The target was a bacterial transaldolase, and the starting design was a minibinder of 92 residues.

Target sequence: MKSGSSVRLFIDSADREQWKRFGRTGLLYGATTNPLVFEREGVDAAQASKIELVSVARDLGFHELQFQITGLADPETAVAEFMAVFETWPEGVVAKVPFCEQTWEITRRLDSAVPLTFTTGFAATQAVLAKTLKARYLAPYYGRLLENRQNADKIVDYMRVICQPETRILLASLRSAAQVASLAARGHDTFTLAPAVLDDMLTNETSEAATAAFEEAAQRLGS

Starting design: GDDEDQAEVEDLLERLAAGDPSVEEDLLDLLEKAENPDIAAAVRIALVNIQSRGFQNPKAQVNYMKQIMADYKVENPKLKALGEKVVDSIER

Predicted starting complex, target first:
């Protein structure tokens, strides 16, 4: 059972071939999506397509699949469209909402049972807001904090301390496997990763060479 | 202005593609002042390239950078070509 791990790894993708490829490892807690991910990967973001993605995620054994609520100018319609997807898998679908003025109309309209991820986290004070609303996740954009010349490590560390134990800091915008390792060493336990970052984490030439040597020895012994 | 920012980003991207390690601070400075969205996007792609140096596998890094270029959608043809040149340099 995958849910016993204190570390949660998400794939940041709506591409179900990538989900299958990495899902077979047993390492993924789930997937996160957003409108840019759908657009970049050429994946249909219509409600019926999202419902199909829920079915694929369930078949792969994911614990969660996260979708951003969009159409914030019409909160009633935005919530209704999200809820139609949520109702196909209430145990696993998570609502992603940005930090903006319109979000409070969205969160007020959502059923309290709907787990929330707050996205667009750039300030440690946002952790107070996410915790107040009992969000499951707060997702800071680590690479964007670096581009803004903000103290990214301090900000995400403060977020973690403020939010624990109820709200996990779901680190996003990670730009290498080395960043994942550095943040994990600092005590972070929840990451959403581009497929290429996952590839880089899963492969090591020295490990592969040592494995090949062991397999060659095993073949000689089994003759 | 935009013309001066365009010339600066072109110079920085050429230097980055040639392996010049000193461009990061200049890219950050330019990102703070640039008002043109294409220039800002080109600068962000370059900064992500620098941040992605923690990749072990150059092919995975190239795939990541292709995703990043698709996300930022630089429309200016010269800046788009320079971004591709920077990504192509990863495997050299």
């Amino acid at each position: 059972m995958k849910s016993g791990s204190s570390v949660r790894l998400f794939i940041d993708s709506a591409d179900r071939e990538q989900w299958k490829r990495f899902g077979r490892t047993g390492l993924l807690y789930g997937a996160t999506t957003n409108p840019l991910v759908f657009e970049r990967e050429g994946v249909d973001a219509a409600q019926a397509s999202k419902i199909e993605l829920v079915s694929v995620a369930r078949d792969l054994g994911f614990h969660e699949l996260q979708f951003q609520i969009t159409g914030l100018a019409d909160p009633e319609t935005a919530v209704a469209e999200f809820m139609a997807v949520f109702e196909t898998w209430p145990e696993g679908v998570v609502a992603k909402v940005p930090f903006c003025e319109q979000t409070w109309e969205i969160t007020r309209r959502l059923d309290s049972a709907v787990p929330l991820t707050f996205t667009t986290g750039f300030a440690a004070t946002q952790a107070v807001l996410a915790k107040t609303l009992k969000a499951r996740y707060l997702a800071p954009y680590y690479g964007r904090l670096l581009e803004n010349r903000q103290n990214a490590d301090k900000i995400v560390d403060y977020m973690r301390v403020i939010c624990q134990p109820e709200t996990r800091i779901l680190l996003a915008s990670l730009r290498s496997a080395a960043q994942v390792a550095s943040l994990a060493a600092r005590g972070h336990d929840t990451f959403t990763l581009a497929p290429a970052v996952l590839d880089d984490m899963l492969t090591n030439e020295t490990s592969e060479a040592a494995t090949a040597a062991f397999e060659e020895a095993a073949q000689r012994l089994g003759s | 202005g935009d013309d001066e920012d365009q010339a600066e980003v072109e110079d920085l991207l050429e230097r980055l593609a040639a392996g010049d390690p000193s461009v990061e601070e200049d890219l950050l400075d330019l990102l703070e002042k640039a008002e043109n969205p294409d220039i800002a996007a080109a600068v962000r792609i370059a900064l992500v390239n620098i941040q992605s140096r923690g990749f072990q596998n150059p092919k995975a890094q190239v795939n990541y950078m292709k995703q990043i270029m698709a996300d930022y959608k630089v429309e200016n043809p010269k800046l788009k070509a320079l971004g591709e040149k920077v990504v192509d340099s990863i495997e050299r």

The binder engaged the target through three helices and their adjoining loops. On helix 2, E25, D29 and E32 formed salt bridges with target R149, while L28 lay against target E147 and R149. Helix 3 faced target L146, E147 and R175, and the following loop reached target D200 and N204. Helix 4 ran from the target surface around A194–V197 to target R40. All structures and outcomes described here were computed, and none was tested by experiment.

## Mutant 1: V48A

V48A was predicted to lower affinity for the target. In helix 3 of the binder, V48 had rested against target R175, and with alanine the complex could not be modelled reliably. The branched side chain may have filled space beside the arginine that a methyl group could not.

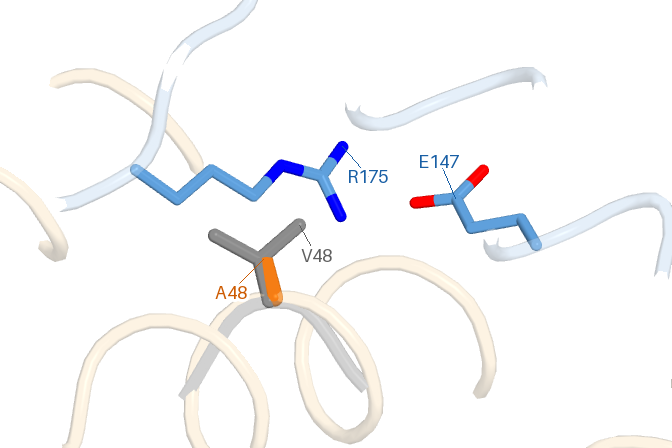
V48A near target E147 and R175, with the old side chain in gray, the new one in orange and target residues in blue. The close-ups each come from a single predicted structure, whose polar contacts are dashed; a bond that most other predictions lack is treated as absent in the text.

## Mutant 2: Q67M

Per the model, Q67M probably enhanced recognition of the target. Q67, in binder helix 4, had leaned on target R40. Methionine kept that contact and also reached target A194, suggesting that a flexible nonpolar chain suited the space between the alanine and the arginine's hydrocarbon stem. This mutant became the working design.

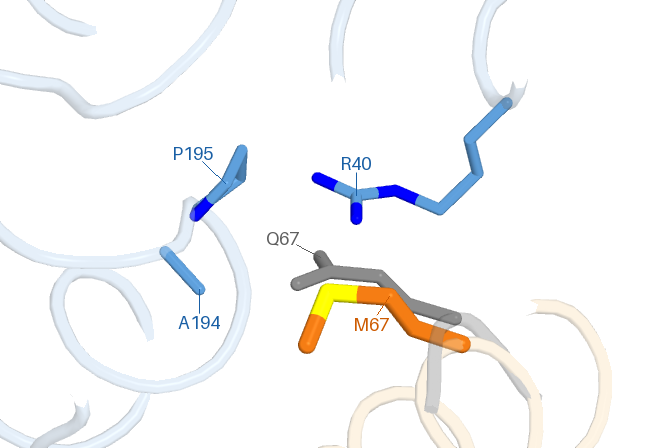
Q67M with target R40, A194 and P195.

## Mutant 3: Y64D

Introduced into the working design, Y64D severely compromised predicted affinity. Y64, in binder helix 4, had hydrogen-bonded to target R175 and the L174 backbone while nestling against R175, A194, A196 and V197. The mutant yielded no dependable binding mode. Aspartate presumably fell short of the polar partners and placed a charge on a largely nonpolar patch.

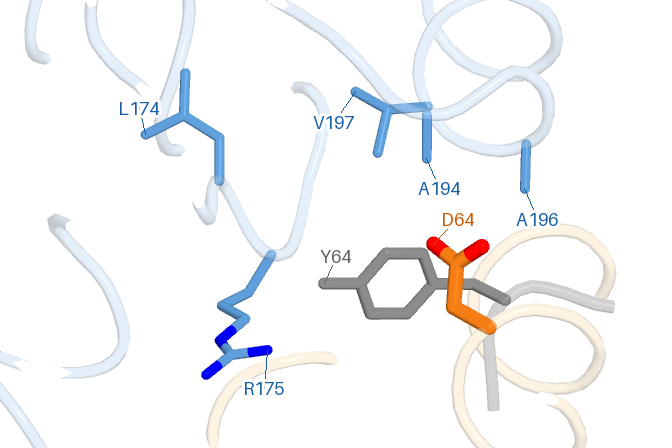
Y64D, overlaid on the earlier design's pose, with target L174, R175, A194, A196 and V197.

## Mutant 4: Y64H

With Y64H, affinity was expected to fall sharply. Histidine retained an aromatic ring, yet the binder's placement was again uncertain. Together, the two substitutions suggested that this site needed tyrosine's size and the reach of its hydroxyl toward target L174 and R175.

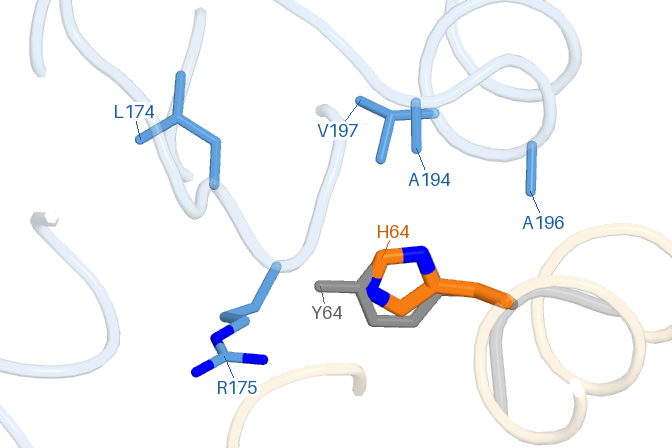
Y64H with target L174, R175, A194, A196 and V197.

## Mutant 5: E25L

According to the model, E25L probably left recognition intact. Leucine at this helix 2 position gave up the salt bridge to target R149 but preserved the backbone hydrogen bond to it. The charge may have been redundant, with binder D29 and E32 also available to the arginine. The working design kept E25.

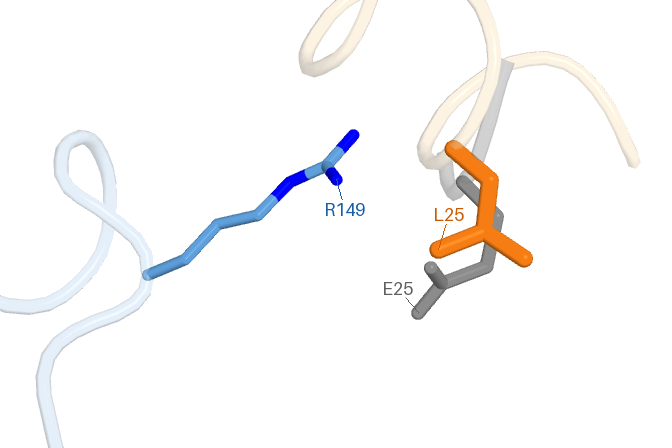
E25L beside target R149.

## Mutant 6: D71E

D71E gave a predicted affinity that was essentially conserved. The longer acid in binder helix 4 maintained the salt bridge with target R40, although it no longer lay closely against that residue. Either chain length appeared to serve, and D71 was retained.

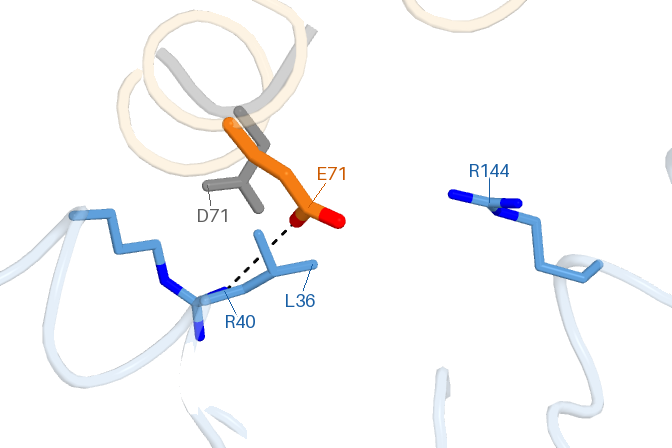
D71E with target L36, R40 and R144.

## Mutant 7: Y72E

When the binder carried Y72E, modelled affinity dropped steeply. Y72, in helix 4, had only grazed target R144, E147 and R175, yet the mutant could not be placed with confidence. Such light contacts did not explain the loss. The ring may have supported the binder's own fold, or the new acid may have been repelled by target E147.

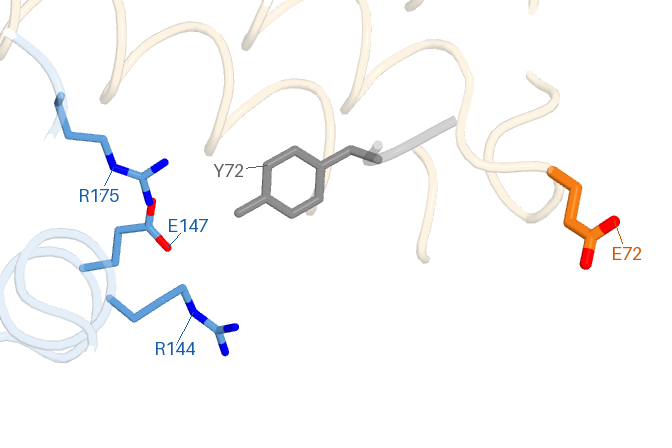
Y72E, overlaid on the earlier design's pose, with target R144, E147 and R175.

## Mutant 8: S52E

Per the model, S52E probably impaired recognition severely. S52, in binder helix 3, had sat at the fringe of target R175 and S176, and glutamate left the complex without a reliable arrangement. The serine's slight contacts offered little explanation, though there may have been no room for a longer, charged chain.

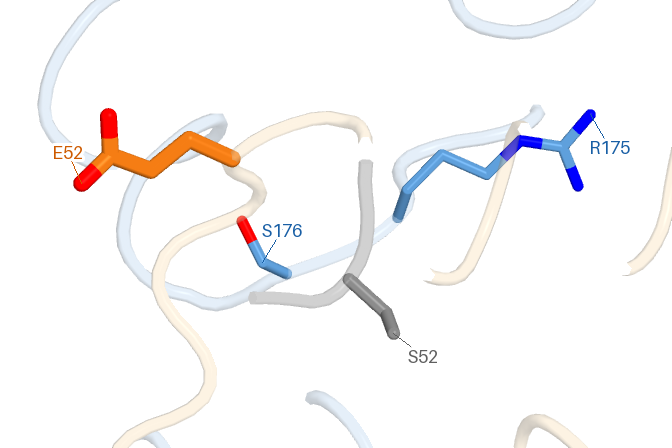
S52E, overlaid on the earlier design's pose, with target R175 and S176.

## Mutant 9: Q51E

Introducing Q51E compromised predicted affinity. Q51, in binder helix 3, had fitted against target L146 and R175 and hydrogen-bonded to the latter. Glutamate only brushed L146, R175 and Q179, and binder Y64 also lost its hydrogen bond to R175. Despite the nearby positive charge, the site seemed to prefer a neutral amide, perhaps because an acid is costly to shield from water.

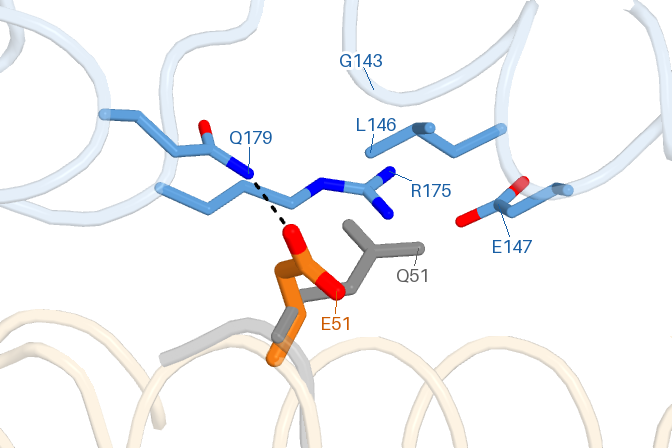
Q51E with target G143, L146, E147, R175 and Q179.

## Mutant 10: N57L

With N57L, affinity was predicted to fall substantially. N57, in the binder loop before helix 4, had hydrogen-bonded through its backbone to target D200, and no trustworthy complex emerged with leucine. Because that bond did not use the side chain, the effect may have been indirect, with asparagine helping to hold the loop's shape.

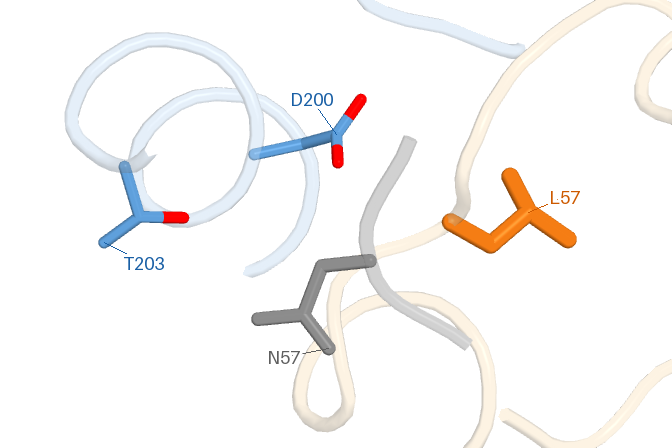
N57L, overlaid on the earlier design's pose, with target D200 and T203.

## Mutant 11: L28H

The model indicated that L28H probably enhanced recognition. Like leucine, histidine at this helix 2 position lay against target E147 and R149, but it added a hydrogen bond to the E147 backbone and another from its own backbone to R149. Binder E25 lost its backbone bond to R149, while binder R44 and V48 settled against target E147 and R44 hydrogen-bonded to target N148. A ring able to both pack and hydrogen-bond apparently suited this polar edge. L28H joined Q67M in the working design.

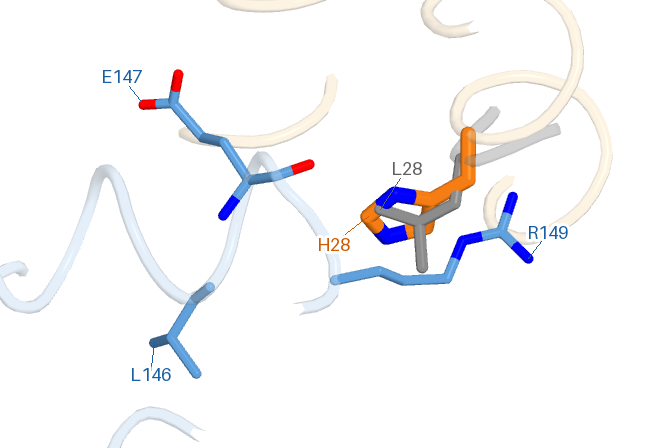
L28H with target L146, E147 and R149.

## Mutant 12: E35K

Placed in the binder, E35K left predicted affinity about the same. Neither residue at this loop position made persistent contact with the target, which probably explained why reversing the charge mattered little. The substitution was not carried forward.

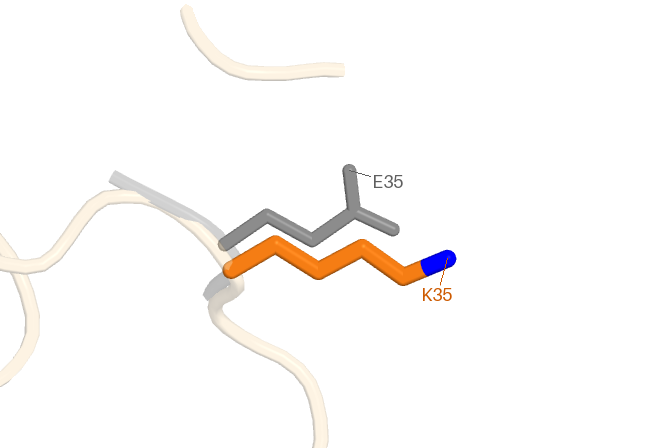
E35K, with no target residue close enough to be drawn.

## Mutant 13: V48D

With V48D, affinity was expected to decline steeply. V48 had by now touched both target E147 and R175. Aspartate formed a salt bridge with R175 but brought its charge close to E147. Although binder N57 gained a hydrogen bond to target T203, the H28 backbone bond and E32 salt bridge to target R149 were lost, as was the bond from binder Y64 to the target L174 backbone. Taken with V48A, this suggested a need for uncharged bulk here.

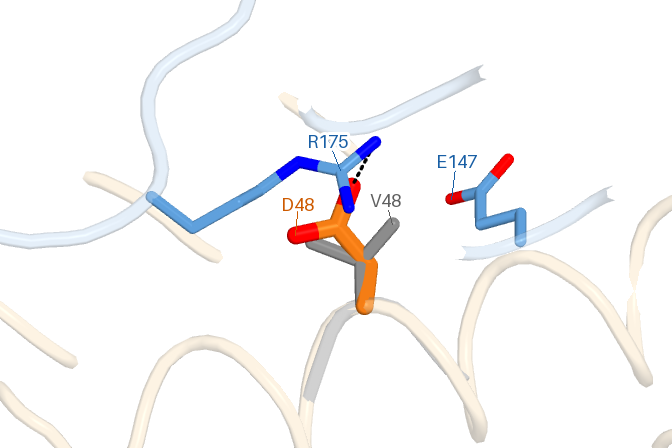
V48D with target E147 and R175.

## Mutant 14: A60N

Per the model, A60N probably improved recognition. A60, in binder helix 4, had scarcely reached target A196, D199 and D200. Asparagine lay against both aspartates and hydrogen-bonded to D200, while binder Q56 gained close contact with D200 and a hydrogen bond to its backbone. The neutral amide plausibly gave this acidic patch a donor that alanine lacked. A60N was added to the working design.

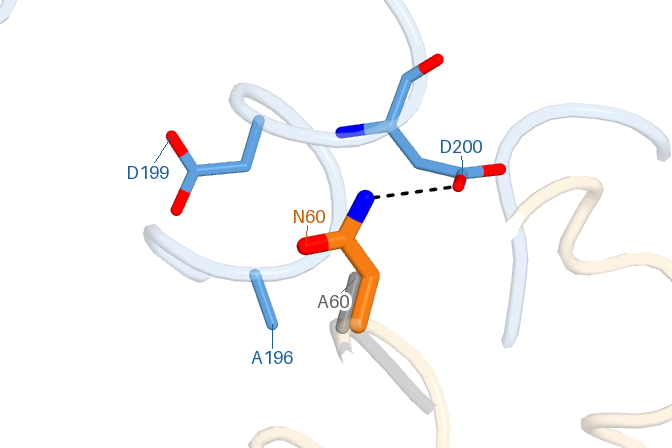
A60N with target A196, D199 and D200.

## Mutant 15: F55H

Introduced into the binder loop after helix 3, F55H compromised predicted affinity. Phenylalanine had covered target S176, A196, V197 and D200, whereas histidine kept only S176 and D200. Gains elsewhere did not compensate: binder E25 paired with target R149, binder S52 met target R175, and binder G54 formed a main-chain hydrogen bond with target A178. The smaller, more polar ring seemed a poorer match for A196 and V197, and F55 was retained.

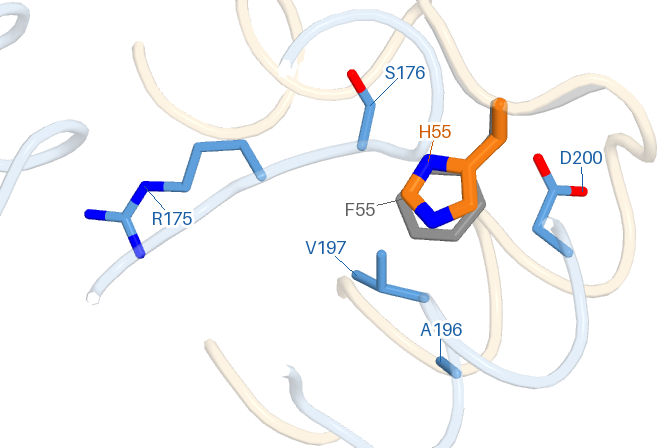
F55H with target R175, S176, A196, V197 and D200.

## Final design and target preferences

The best design overall carried L28H/A60N/Q67M. Its interface was modelled with confidence, and its predicted binding was far better than that of the starting design.

Final design: GDDEDQAEVEDLLERLAAGDPSVEEDLHDLLEKAENPDIAAAVRIALVNIQSRGFQNPKNQVNYMKMIMADYKVENPKLKALGEKVVDSIER

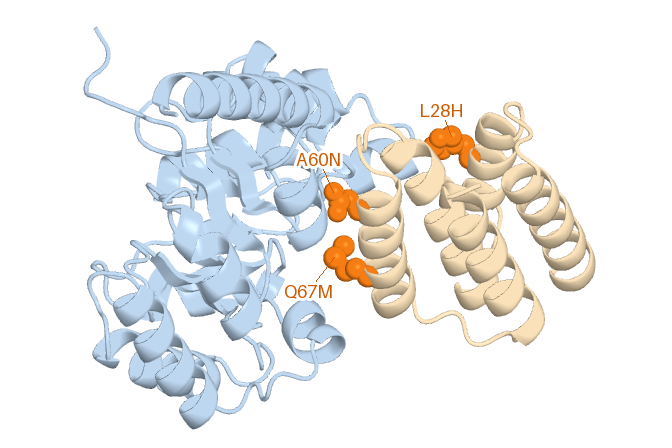
The final complex, with the target in pale blue, the binder in pale orange and the side chains that differ from the start as orange spheres.

The predictions favored large aromatic residues, binder F55 and Y64, over target A196 and V197, with the tyrosine also bonding to target L174 and R175, and M67 extending the nonpolar contact at A194. Around target R175 they favored uncharged binder residues: V48, Q51, the small S52, and Y72, which hydrogen-bonded to target E147 in the final complex. At the edges they favored hydrogen-bonding side chains, with binder H28 at the target E147 backbone and N60 at target D200, alongside N57 in the loop.

Peripheral charges were more forgiving, as binder position 71 accepted either acid opposite target R40, position 25 tolerated leucine and position 35 tolerated lysine. The changes to avoid, according to the predictions, were smaller side chains at binder positions 48, 55 and 64, leucine at 57, and acids at 48, 51, 52, 64 or 72, however inviting a salt bridge to target R175 might appear.